# Fitting a nanobody to a DUF2199 protein

How can a binder grip greasy side chains that lie among charged ones? That was the problem posed by a DUF2199 domain-containing protein from Bacteroidota, where the site mixed two helical-face chemistries, hydrophobic and polar, with acidic strands and loops. Every structure and binding change here was computed rather than measured.

The target: MIEGFTCSRCGEFHEKIPMCFGAEYPDYYFSVSPEERATRIEYLDDLCVVDEEHFFIRARIKIPVIDSDEVFCWNVWTSLSEKNFVRTNVLWNDPKRVNEPAYFGWLQTVLPGYPSTPNIRTMVHTQSVGTIPRVEVIEEGHPLTLEQENGITWERVIELAEIAMHGE

The starting nanobody: EVQLVESGGGLVQPGGSLRLSCTASGMIYDINLMGWYRQAPGNQRELAATILRRTTTLYADSVKGRFTISRDKNTVYLQMNSLKPEDTAVYYCHLQDFRRSLLRPDYWGQGTQVTVSS

Numbering is sequential along each chain, with no antibody scheme. Mutations were always in the binder, and each design was compared with the reference, the best design up to then.

## Ile31Val and Phe98Val

Ile31 in CDR1 rested against target Glu42 and Leu44, and Phe98 in CDR3 against Leu44, Leu47 and Asn89. With both changed to valine, predicted binding declined. Val31 only grazed Leu44, and Val98 kept Leu44 alone, suggesting that shorter side chains underfilled this patch.

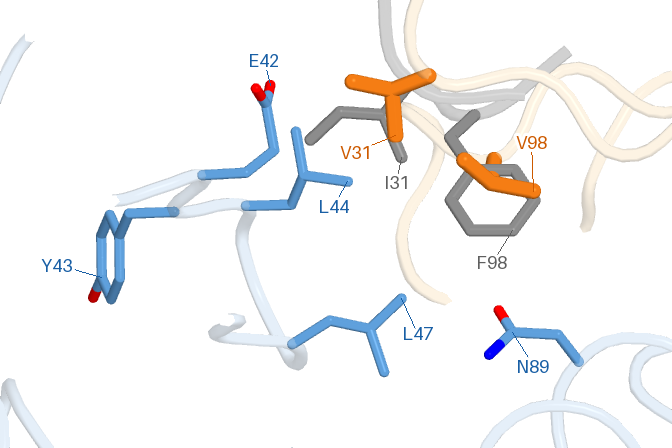
Ile31Val and Phe98Val by target Glu42, Leu44 and Leu47, with old side chains gray, new ones orange and target residues blue. Dashes in these pictures mark polar contacts in a single prediction; a bond that most other predictions lack is treated as absent in the text.

## Leu33Asp and Thr55Ser

Leu33 in CDR1 lay against target Asn89 and Val90, while Thr55 in CDR2 brushed Glu52 and Glu82. Following these mutations, the modelled complex was far less stable. No reliable pose emerged, though placing a carboxylate against valine was plausibly costly.

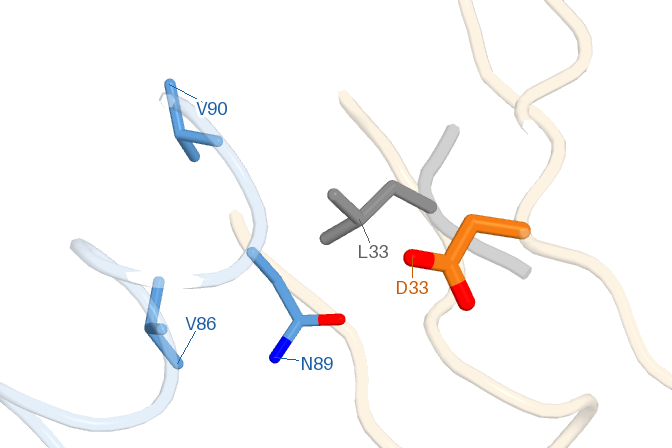
Leu33Asp beside target Val86, Asn89 and Val90.

## Leu52Glu and Leu58Glu

In CDR2, Leu52 contacted target Phe85, and Leu58 contacted Val86 and Arg87. In the double glutamate variant, predicted recognition was much poorer. Its placement was uncertain, but charges probably suited this largely hydrophobic helix face badly, despite the nearby arginine.

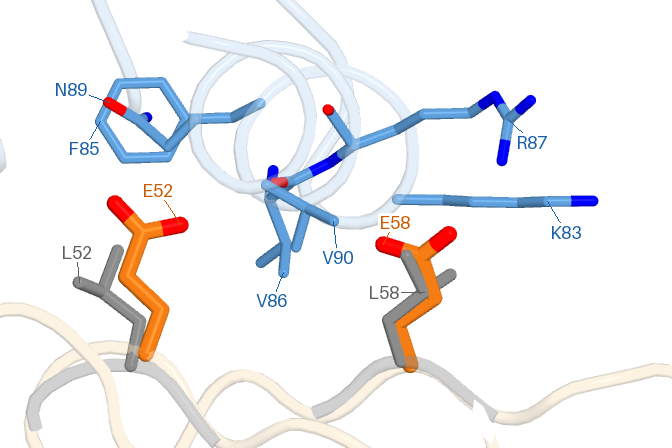
Leu52Glu and Leu58Glu, overlaid on the reference pose, by target Phe85, Val86 and Arg87.

## Thr50Ser and Leu58Ser

Thr50 in CDR2 skimmed target Val86 and Val90, beside Leu58 on Val86 and Arg87. The computed outcome was a loss of binding. Ser50 behaved like threonine, but Ser58 no longer reached Arg87, and binder Leu33 lost Asn89. Thinner cover over the helix was the likely cause.

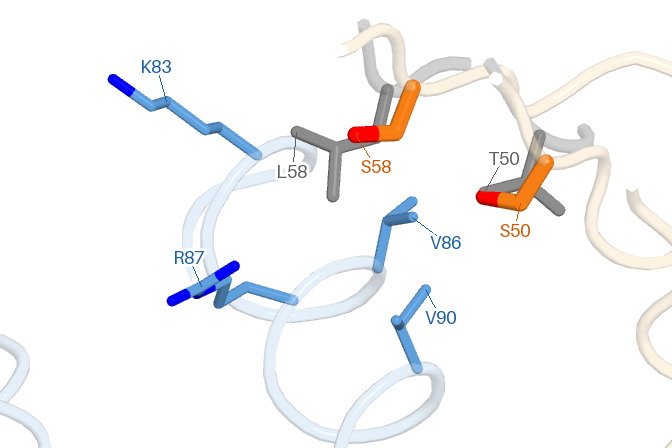
Thr50Ser and Leu58Ser near target Val86, Arg87 and Val90.

## Ile31Val and Phe98Asn

Ile31 and Phe98 both touched target Leu44, with the ring also covering Leu47 and Asn89. With valine and asparagine in their places, engagement was predicted to be impaired. No dependable pose was found; a small amide presumably made a poor partner for leucines.

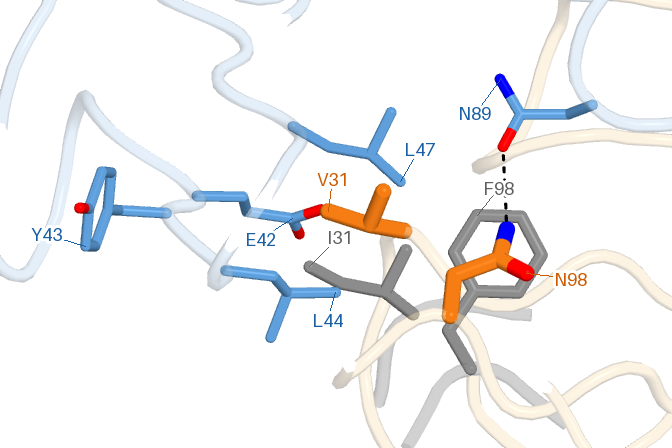
Ile31Val and Phe98Asn near target Leu44, Leu47 and Asn89.

## Leu58Gln and Arg100Leu

Leu58 covered target Val86 and Arg87, and Arg100 in CDR3 formed a salt bridge with Asp45. When both were replaced, predicted binding fell steeply. The binder had no clear placement, so lost hydrophobic contact and lost charge pairing remained equally possible explanations.

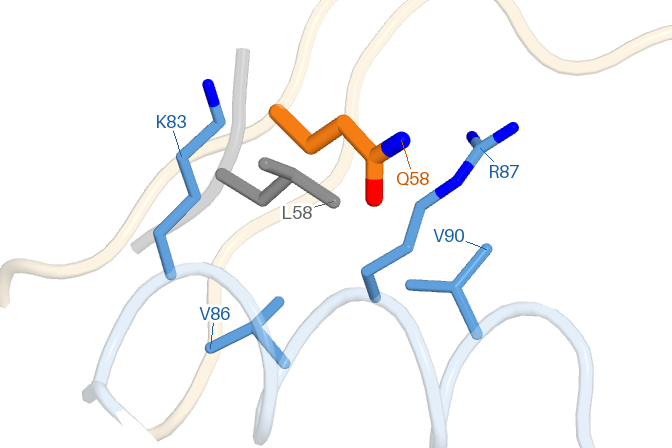
Leu58Gln beside target Val86 and Arg87.

## Thr55Arg and Ser101Gly

Thr55 lay at the fringe of target Glu52 and Glu82, and Ser101 in CDR3 had no lasting contact. After these mutations, the modelled complex was more stable, and this design became the reference.

Arg55 lay along target Glu52, formed a salt bridge with it and hydrogen-bonded to the Asp51 backbone. The backbones of binder Gly101 and Leu102 bonded to Asp45 and Trp92, respectively. A long cation plausibly suited the acidic loop, while glycine may have let CDR3 settle closer.

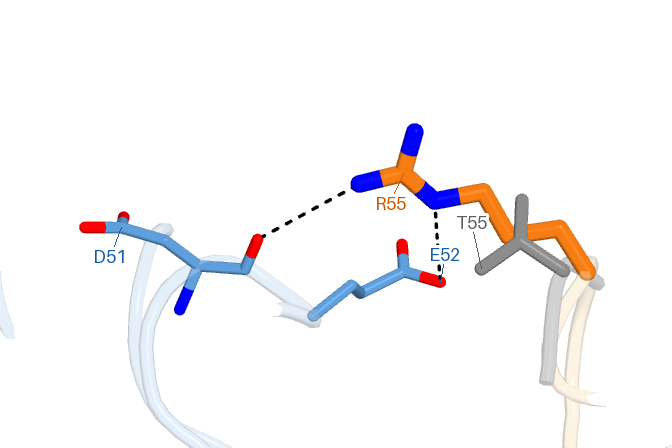
Thr55Arg beside target Asp51 and Glu52.

## Arg55Gln and Arg100Val

Arg55 engaged target Asp51 and Glu52, and Arg100 paired with Asp45. In the variant lacking both arginines, predicted recognition was poorer. Gln55 hydrogen-bonded to Glu52, Val100 only brushed Leu44 and Asp45, and the backbone bonds from binder residues 101 and 102 disappeared. Neutral side chains apparently held this acidic surface less well.

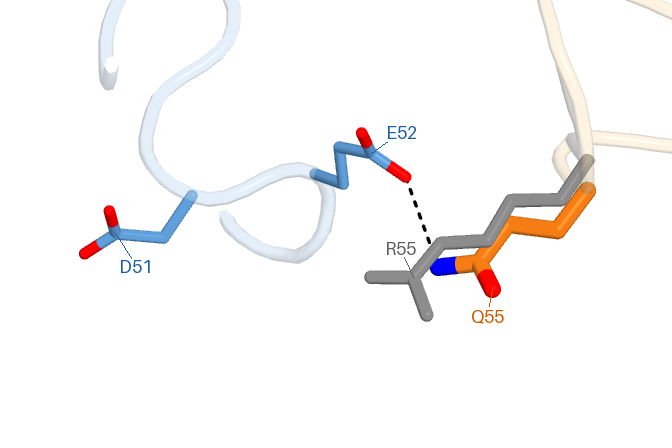
Arg55Gln beside target Asp51 and Glu52.

## Phe98Asn and Arg104Gly

Phe98 covered target Leu44, Leu47 and Asn89. Arg104, also in CDR3, leaned on Trp92 and hydrogen-bonded to Asn89 and, through backbone, Asn93. The predicted outcome was a large loss of binding. No trustworthy pose remained, perhaps because two bulky supports went together.

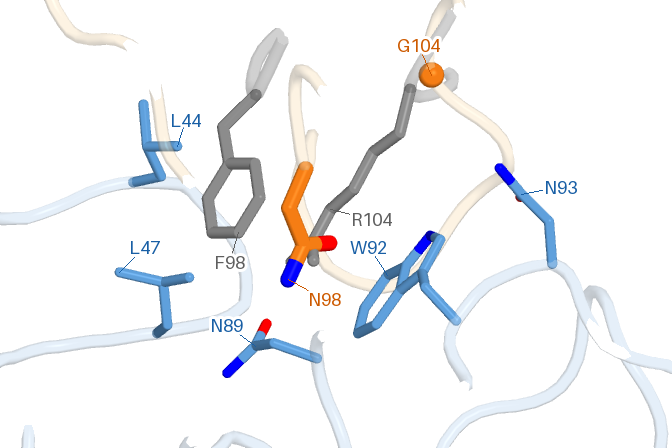
Phe98Asn and Arg104Gly, overlaid on the reference pose, by target Leu47, Asn89 and Trp92.

## Ile31Leu and Leu102Gly

Ile31 contacted target Glu42 and Leu44, while Leu102 touched Gly130 and made a backbone bond to Trp92. With these mutations, engagement was predicted to be greatly enhanced, making this the reference.

Gly102 made backbone hydrogen bonds to both Asp45 and Trp92, so added flexibility may have improved the loop's fit. Yet Leu31 touched its partners only lightly, binder Phe98 lost Leu44, and Arg100 lost its salt bridge. The contacts did not explain so large a gain.

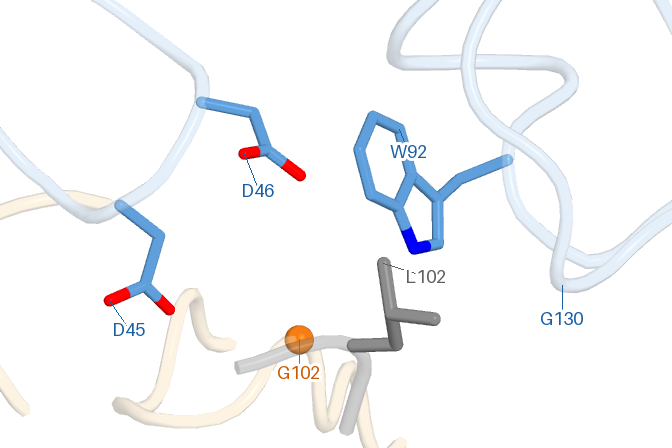
Leu102Gly near target Asp45, Trp92 and Gly130.

## Leu33Ile and Arg55Pro

Leu33 sat against target Asn89 and Val90, and Arg55 against Glu52 and the Asp51 backbone. With both changed, predicted binding declined sharply, and the pose became uncertain. Proline removed a charge and could have distorted CDR2, while isoleucine's different branching may have fitted poorly.

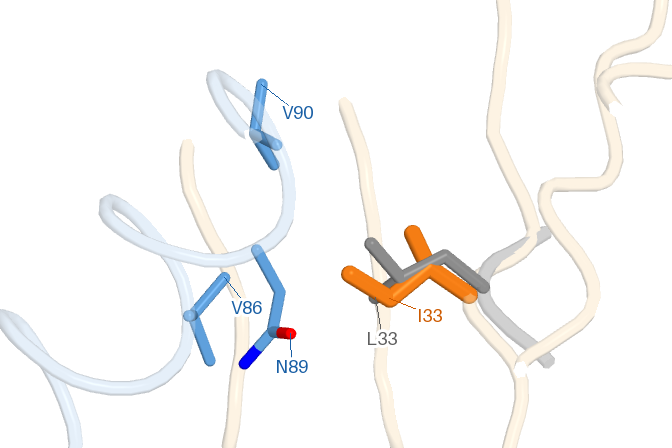
Leu33Ile beside target Val86, Asn89 and Val90.

## Leu52Tyr and Thr56Ala

By now Leu52 only grazed target Glu52 and Phe85, while Thr56 in CDR2 rested on Phe55 and Glu82. Following these mutations, the computed complex was more stable, and it became the reference.

Tyr52 lay against target Val49 and Phe85 and hydrogen-bonded to Glu42. Ala56 kept threonine's partners, and binder Leu31 settled against Glu42. A ring with a polar tip seemed suited to this mixed surface, although neither mutation was tested alone.

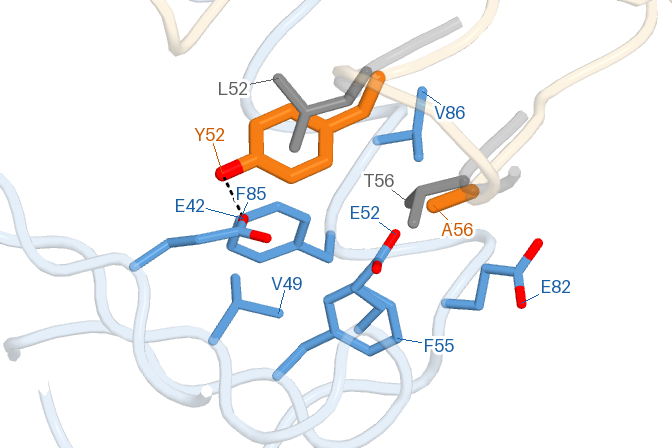
Leu52Tyr and Thr56Ala among target Glu42, Val49, Phe55, Glu82 and Phe85.

## Tyr52Ile and Arg53Ser

Tyr52 spanned target Glu42, Val49 and Phe85, and its CDR2 neighbour Arg53 formed a salt bridge with Glu42. In this variant, predicted recognition was poorer. Ile52 contacted Phe85, Val86 and Asn89 instead, and Ser53 offered Glu42 only a hydrogen bond. A looser hold on that glutamate probably contributed.

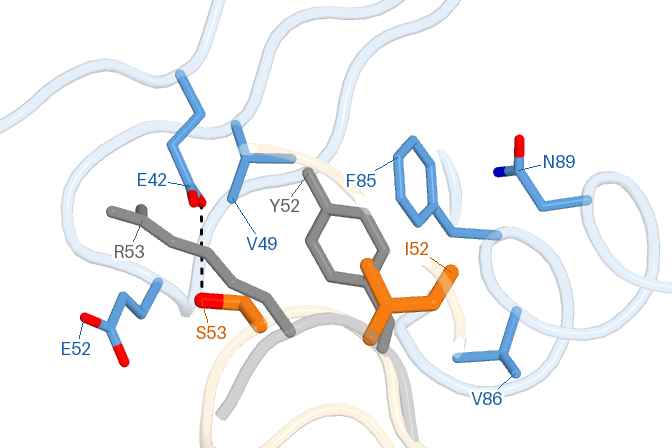
Tyr52Ile and Arg53Ser near target Glu42, Val49 and Phe85.

## Leu33Lys and Tyr52Asn

Leu33 covered target Asn89 and Val90, and Tyr52 reached Glu42, Val49 and Phe85. The computed outcome was a severe loss of binding. The model gave no convincing pose; polar replacements presumably left the hydrophobic residues poorly matched.

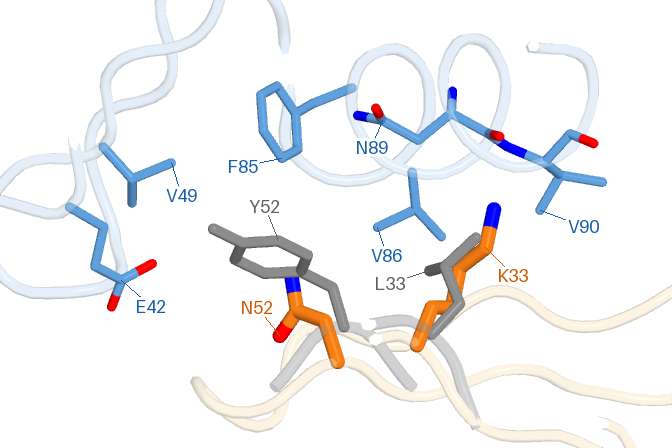
Leu33Lys and Tyr52Asn, overlaid on the reference pose, by target Val49, Phe85 and Val90.

## Tyr52Val and Thr57His

Tyr52 joined target Glu42 to Val49 and Phe85, while Thr57 in CDR2 made a backbone bond to Glu82. With valine and histidine there, engagement was predicted to be badly impaired. His57 kept the bond, but Val52 reached only Val86, and binder Asp30 approached the similarly charged Glu42. Losing the ring seemed the likelier cause.

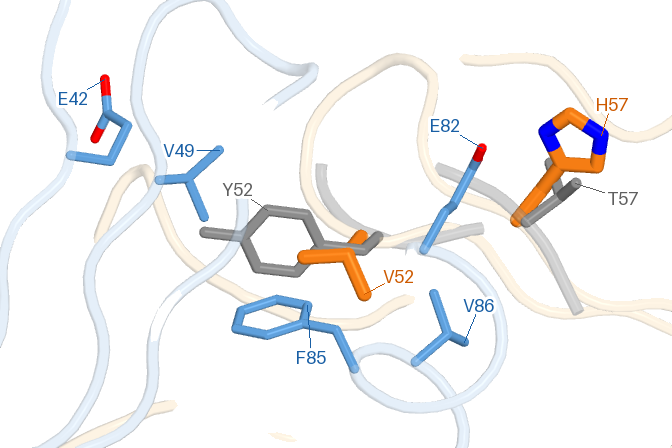
Tyr52Val and Thr57His near target Glu42, Glu82, Phe85 and Val86.

## Arg55Lys and Arg104Leu

Arg55 now simply rested against target Glu52, and Arg104 engaged Asn89, Trp92 and Asn93. When both were changed, predicted binding dropped sharply, with no secure pose. Lysine preserved the charge at 55, whereas leucine could not offer side-chain hydrogen bonds at 104, making that the more suspect mutation.

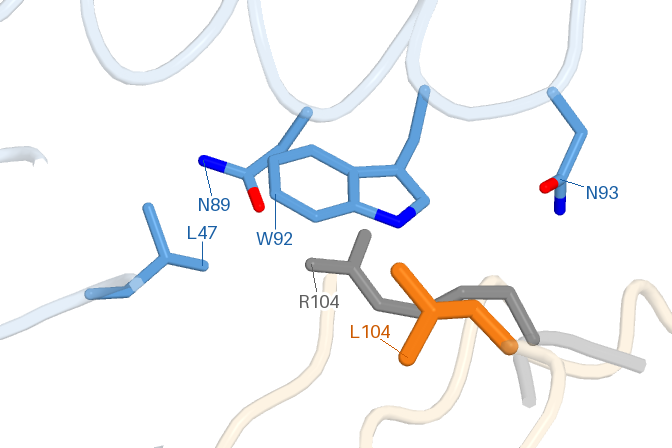
Arg104Leu beside target Asn89, Trp92 and Asn93.

## The resulting nanobody

The best design carried Ile31Leu, Leu52Tyr, Thr55Arg, Thr56Ala, Ser101Gly and Leu102Gly. Its interface was confidently modelled, and its predicted binding far exceeded that of the start.

Its sequence: EVQLVESGGGLVQPGGSLRLSCTASGMIYDLNLMGWYRQAPGNQRELAATIYRRRATLYADSVKGRFTISRDKNTVYLQMNSLKPEDTAVYYCHLQDFRRGGLRPDYWGQGTQVTVSS

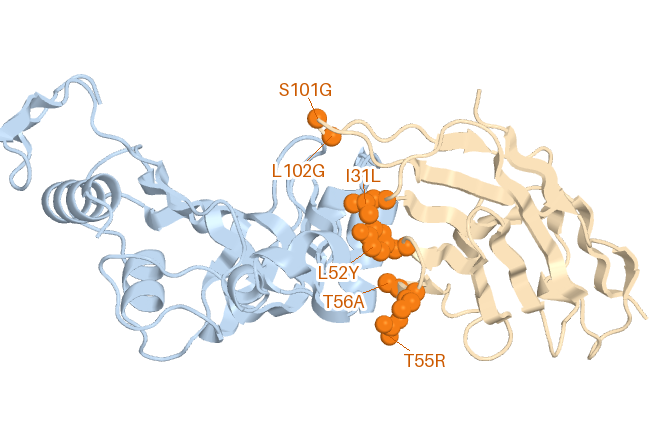
The final complex, with the target pale blue, the binder pale orange and mutated side chains as orange spheres.

## What this target wants

Because mutations came in pairs, each preference was an inference. The predictions favored hydrophobic cover from binder Leu33 and Leu58 over target Val90 and Val86, Leu31 on Leu44, and Phe98 on Leu47. At binder position 52 they favored tyrosine, reaching both Phe85 and Glu42, with alanine sufficient at 56.

Around the acidic edge, they favored arginines at binder positions 53, 55 and 100, although the salt bridges from 55 and 100 did not persist. Glycines at 101 and 102 allowed backbone bonds to target Asp45 and Trp92, and Arg104 held Asn89, Trp92 and Asn93.

The predictions argued against putting charged or small polar groups on the hydrophobic helix face, shrinking the binder's side chains at 31, 52 or 98, and replacing these arginines.